# Tuning a minibinder against a Kingella acetyltransferase

This site on the Kingella [ribosomal protein bS18]-alanine N-acetyltransferase poses a problem of mixed chemistry. Glutamates and arginines lie close together on its strands, bordered by aromatic rings, so a binder has to cover nonpolar surface while accommodating charges of both signs.

Target sequence: MIQIRELLPEETAQLAQLEAKNHPSPWSEAHFKAACTSSHDTVWLLQVHQEWAAWMVWQHVCGEIELHLITTAAEHRRQGLAGRLLQALEKAACTLNAQRILLEVRASNTAAQQLYHKHGFVQIATRKNYYGGTEDAWIMEKLC

Starting 80-residue minibinder: MKEVPLSEAMKLIKELEGLDVEINERELPDYVTIKIVFPDGSYLSLRYASNNPEHAEVEPLEATAKPRFKFEGDSLVYRR

Predicted starting complex, target first:
């Protein structure tokens, strides 16, 4: 059973530990706490039964949604869980009447780029040396 | 989005601090994102890399047909 819910504020340490194992630029507990205390940010947790399998952080300000983080735990990858989170985000964007969703993705992350293309995102820019000063980012956009 | 020198983006933010705006800044592992929201719902979206910030990407989003922002070359100018 797959369930998506908001992360509870007391769960930030646990999520940060999982994030550190599963992301090349992991969010810290402080980053998750800041998101949980912001009126503009949402932290989603996707559970497969009771297991924490994927998570997403996104921000909504006026007509713009920014996808700040999407991570799938290594043992749960390639099962469409990131896609389930994106579908939920697309529904939230519709409910909020957002004009677009923006994100950044490493130029080397072809799996994520393909997933975003499948969901109607298009590349609108490249930022040279964005990640760590050495790797380019794609800026991608989905109009709503 | 338009790429501008970070120094120009910071000048703009400085000009806006005296106005009735909401500033939402988030520092993420790889970049900083800033949203500046005006009372009419217009906003300025800006972002720059945390580790080597030479340029920022800036985009004004206008809630009305009368723009508050204008690009003059590489400078984004706010109009009251």
């Amino acid at each position: 059973m797959i369930q998506i819910r908001e992360l509870l504020p007391e769960e930030t340490a646990q999520l940060a530990q999982l994030e550190a194992k599963n992301h090349p630029s992991p969010w810290s507990e402080a980053h998750f706490k800041a998101a949980c205390t912001s009126s503009h940010d949402t932290v989603w947790l996707l559970q497969v039964h009771q297991e924490w399998a994927a998570w997403m952080v996104w921000q909504h300000v006026c007509g713009e949604i920014e996808l700040h983080l999407i991570t799938t735990a290594a043992e749960h990858r390639r099962q469409g869980l990131a896609g389930r989170l994106l579908q939920a985000l697309e529904k939230a964007a519709c409910t909020l009447n957002a004009q677009r969703i923006l994100l950044e993705v490493r130029a080397s992350n072809t799996a994520a780029q393909q997933l975003y293309h499948k969901h109607g995102f298009v590349q609108i820019a490249t930022r040279k040396n964005y990640y760590g000063g050495t790797e380019d980012a794609w800026i991608m956009e989905k109009l709503c | 989005m338009k790429e501008v020198p970070l120094s120009e983006a910071m000048k703009l933010i400085k000009e806006l601090e005296g106005l009735d705006v909401e500033i939402n800044e988030r520092e993420l592992p790889d970049y900083v994102t800033i949203k500046i929201v005006f009372p009419d719902g217009s906003y300025l979206s800006l972002r720059y890399a945390s580790n080597n910030p030479e340029h920022a990407e800036v985009e004004p989003l206008e809630a009305t047909a009368k723009p508050r922002f204008k690009f003059e070359g590489d400078s984004l100018v706010y109009r009251r």

All structures and binding effects here were computed, and none was measured. Each candidate was built on the baseline, the leading design at that point, and compared with it.

## A49M

The A49M variant's predicted affinity sank below the baseline. On binder strand 4, methionine lay against target Tyr130 just as alanine had. Binder Leu61 reached target Glu64, but the binder's Glu3 salt bridge and Thr33 hydrogen bond disappeared, suggesting that the extra bulk shifted the fit.

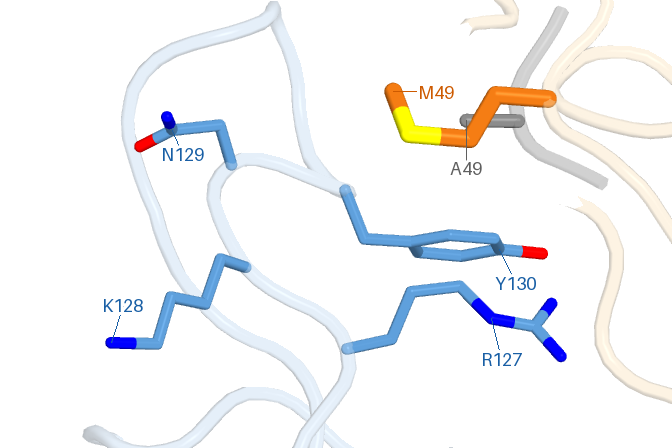
A49M near target Arg127 and Tyr130, with the old side chain gray, the new one orange and target residues blue. Only one of the repeated predictions is pictured each time, with dashes for its possible hydrogen bonds; the discussion ignores those that don't recur across predictions.

## Y31N and Y43H

This pair left the modelled interaction about where it was, and was not kept. Binder Asn31 traded tyrosine's contact with target Glu104 for a hydrogen bond to target Tyr130. Binder His43 still touched target Cys62 but lost the hydrogen bond to target Glu64. Gains and losses may have cancelled.

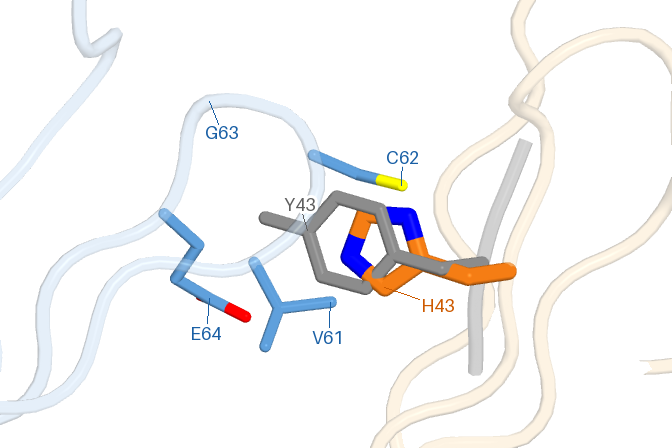
Y43H beside target Cys62 and Glu64.

## T33G and E57D

The verdict on these two was reduced predicted binding. Glycine removed the hydroxyl through which binder Thr33, on strand 3, had bonded to target Glu66, while binder Asp57 preserved the salt bridge to target Arg127. Glycine also tends to destabilize strands, though neither change was tested alone.

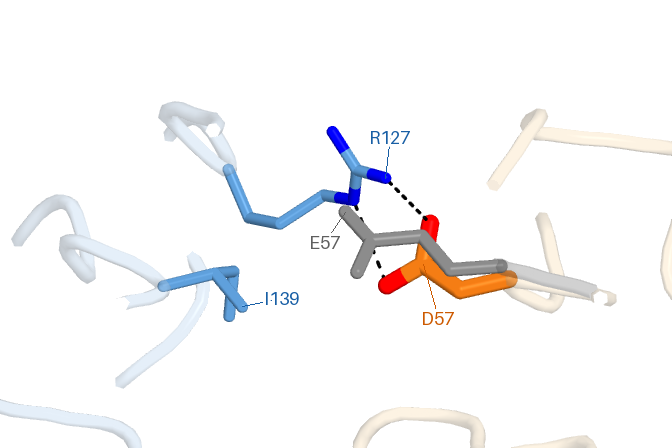
E57D with target Arg127 and Ile139.

## V37R and A49P

Next to the baseline, this candidate was predicted to bind worse. Binder positions 37 and 49 still met target Cys62 and Tyr130, respectively, so the contacts offered no explanation. Proline lacks a backbone NH and might have strained strand 4.

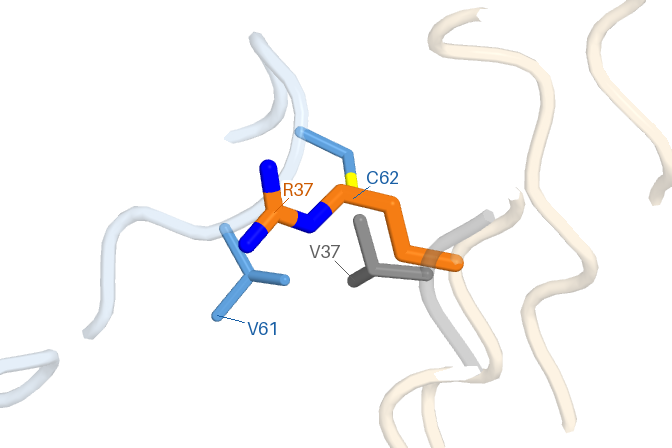
V37R near target Val61 and Cys62.

## V37L and Y43Q

With these introduced, computed affinity fell sharply, and the binder could no longer be placed reliably. Binder Val37 and Tyr43, on neighboring strands, had both covered target Cys62. Reshaping the two at once may have spoiled that patch.

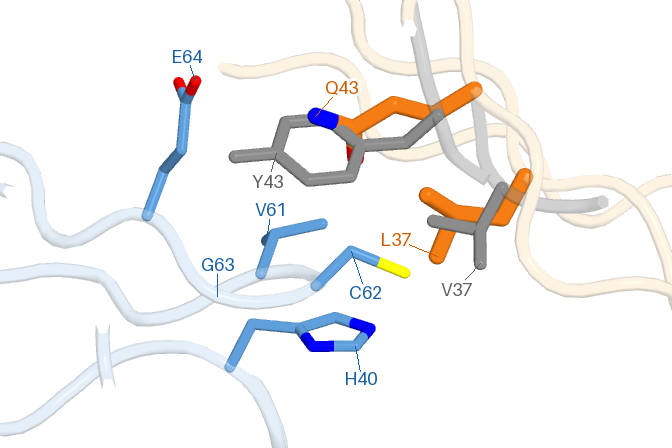
Y43Q and V37L around target Val61, Cys62 and Glu64.

## M1Y and R47K

The binder bearing this pair was expected to stick less well than the baseline. Binder residue 1 only grazed the target either way. On strand 4, Lys47 kept arginine's salt bridges to target Glu66 and Glu104 but sat near target Arg127, a possible source of repulsion. Binder Glu3 also lost its bridge to that arginine.

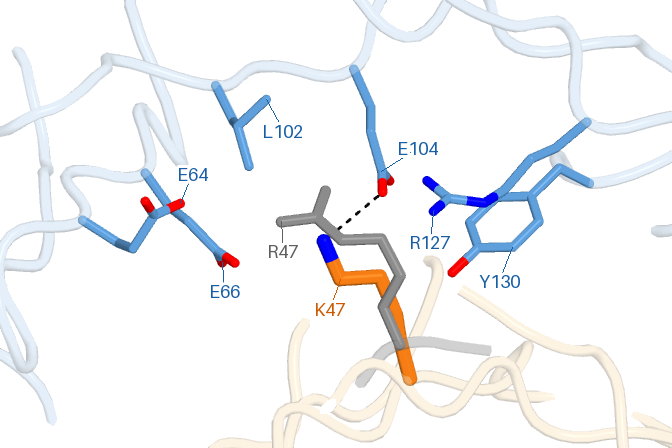
R47K among target Glu66, Glu104, Arg127 and Tyr130.

## P29R

The P29R variant's predicted affinity dropped far below the baseline, with no dependable bound arrangement. Binder Pro29 had nestled against target Ser25, Trp27 and His31. Its compact, rigid ring probably both fitted that corner and shaped the binder's loop, jobs poorly suited to a long, flexible cation.

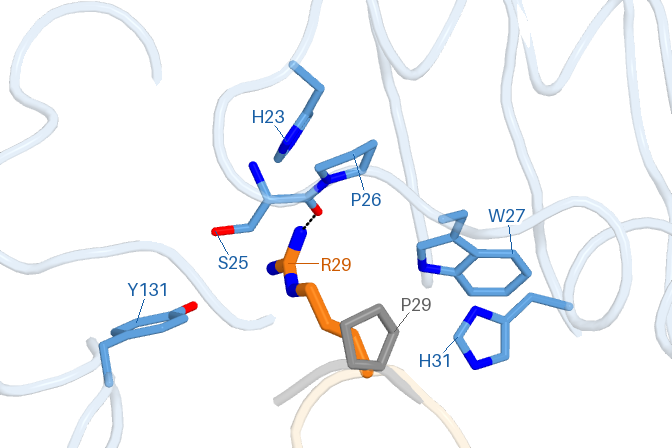
P29R near target Ser25, Trp27 and His31.

## N24I

The thing to know about N24I is that it strengthened the modelled interaction. On binder strand 2, asparagine had hydrogen-bonded to target His40, whereas isoleucine rested against both that ring and target Val61. Burying nonpolar surface apparently outweighed losing this bond and binder Glu3's salt bridge. N24I joined the baseline.

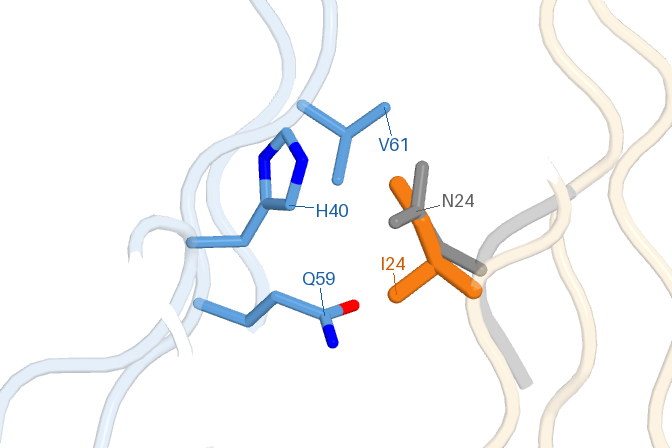
N24I with target His40 and Val61.

## Y31K

The verdict on Y31K was improved predicted binding. On binder strand 3, lysine retained tyrosine's contacts with target Glu104 and Tyr130 and added salt bridges to target Glu66 and Glu104. Its hydrocarbon stem and charged tip seemed well matched to an aromatic ring beside two acids. Binder Glu3 also regained target Arg127, and Y31K was carried forward.

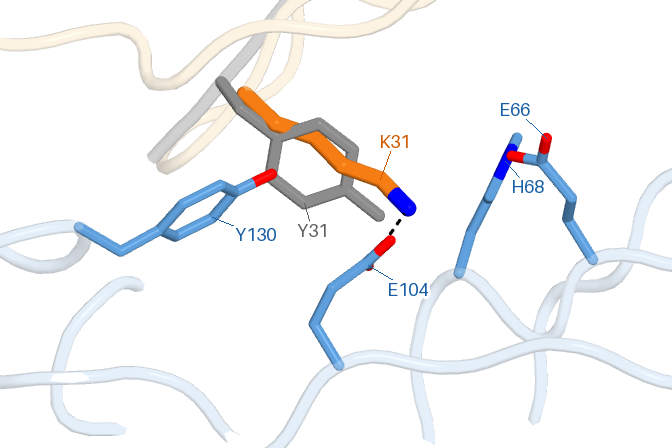
Y31K among target Glu66, Glu104 and Tyr130.

## E3Y and E27Y

Compared with the baseline, this variant bound worse in the prediction. On binder strand 1, Tyr3 found no lasting partner to replace glutamate's salt bridge with target Arg127. Binder position 27 kept its backbone hydrogen bond to target His31. The missing charge pair was a plausible cause, but was not isolated.

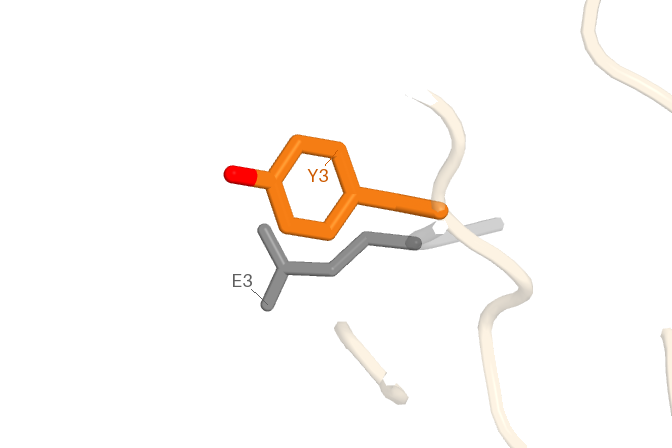
E3Y with the old binder overlaid on the new pose and no target residue close enough to draw.

## I24E

With I24E introduced, predicted affinity fell. Binder Glu24 hydrogen-bonded to target Ser38 but gave up target Val61 and approached the like charge of target Asp41. Binder Arg26 lost its own bond to that serine. Together with N24I, this suggested a preference for a nonpolar side chain here.

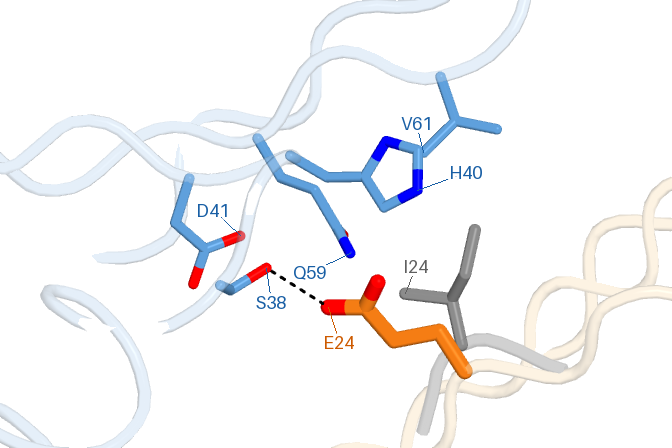
I24E near target Ser38, His40, Asp41 and Val61.

## T33S

The binder bearing T33S was expected to stick about as well as the baseline. Binder Thr33 by now only brushed target Glu66 and His68. Serine restored a hydrogen bond to that glutamate, and binder Lys35 and Ser45 engaged target Glu64. These polar gains may barely have repaid the cost of shedding water, and Thr33 stayed.

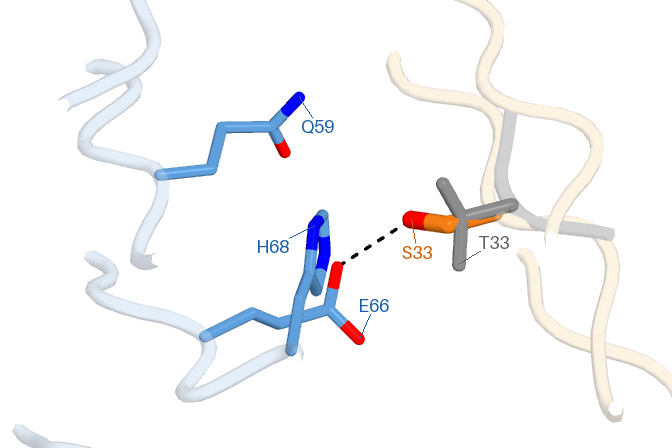
T33S beside target Glu66 and His68.

## R26M

The R26M variant's computed affinity slipped below the baseline. On binder strand 2, arginine had supplied a hydrogen bond to target Ser38 and a salt bridge to target Asp41. Methionine touched target Trp27, Asp41 and His68 but could replace neither bond, probably leaving the aspartate poorly compensated.

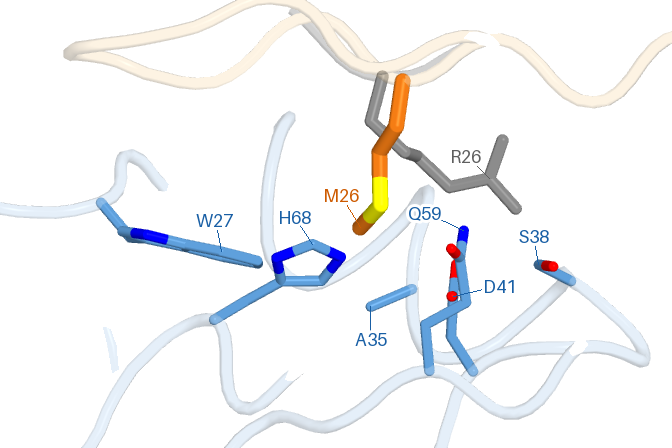
R26M among target Trp27, Ser38, Asp41 and His68.

## L28K

L28K weakened the predicted interaction. At the end of binder strand 2, lysine met target Trp27 and His68 as leucine had, but formed no salt bridge. An unpaired charge between those rings was probably costly. Binder Glu3 and Arg26 also lost their bonds to target Arg127 and Ser38, respectively.

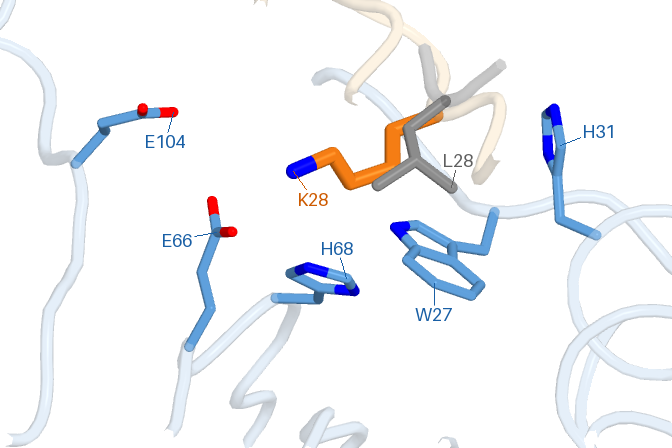
L28K with target Trp27 and His68.

## M1F and K35T

The verdict on this pair was reduced modelled binding. Phenylalanine at the binder's N-terminus added target Arg100 to the existing contact with target Leu102. On strand 3, Thr35 still touched target Val61 but lacked lysine's hydrogen bond to target Gln59 and salt bridge to target Glu66. Those losses may have dominated, though the changes were not separated.

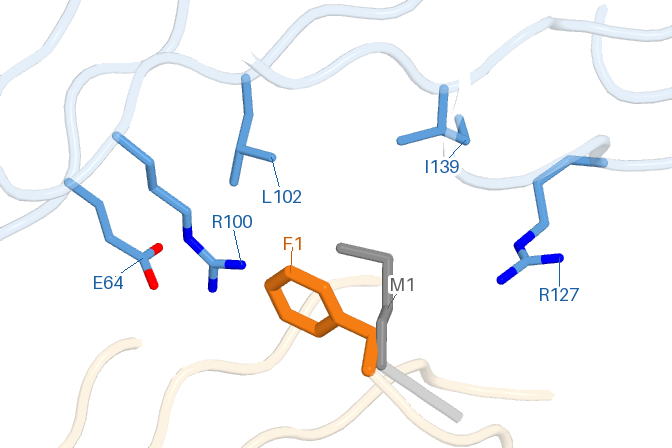
M1F near target Arg100 and Leu102.

## Y43L and E59Q

Next to the baseline, this candidate was predicted to bind better, and both changes were kept. Binder Leu43 stayed against target Glu64 but left target Cys62. On strand 5, binder Gln59 exchanged a salt bridge with target Arg100 for a backbone hydrogen bond to it, nonpolar contact with target Arg100 and Leu102, and a hydrogen bond to target Glu141.

A neutral amide plausibly suited these mixed charges. Binder Lys35 and Ser45 also bonded to target Glu64, while binder Arg47 lost its bridge to target Glu66. Neither change could be credited alone.

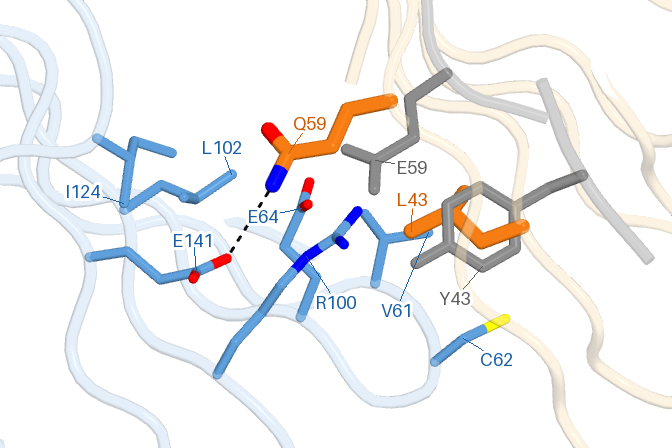
E59Q and Y43L with target Cys62, Glu64, Arg100, Leu102 and Glu141.

## The resulting design

The best design overall combined N24I, Y31K, Y43L and E59Q. It was predicted to bind far better than the start, with a confidently modelled interface.

Final sequence: MKEVPLSEAMKLIKELEGLDVEIIERELPDKVTIKIVFPDGSLLSLRYASNNPEHAEVQPLEATAKPRFKFEGDSLVYRR

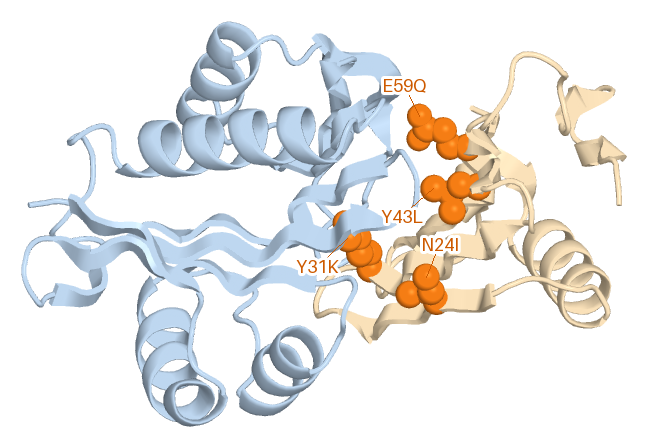
The final complex, with the target pale blue, the binder pale orange and side chains differing from the start as orange spheres.

## What this target wants

The predictions favored positive charge facing the target's acidic strands: binder Lys31, Lys35 and Arg47 across target Glu64, Glu66 and Glu104, and binder Arg26 at target Asp41. Target Arg127 was paired with acids, binder Glu3 and Glu57. Of these positions, only 26 and 31 were tested by single changes.

Around those charges, the models preferred nonpolar side chains: binder Ile24 against target His40 and Val61, and binder Leu28 and Pro29 against target Trp27. Small Ala49 suited target Tyr130. Binder Leu43 and Gln59 were favored as a pair, and position 33 accepted threonine or serine.

The predictions argued against an acid at binder position 24, positive charge at 28 or 29, methionine in place of Arg26, and extra bulk at 49. Replacing binder Val37 also deserves caution, since both candidates that did so fared worse, although each carried a second change.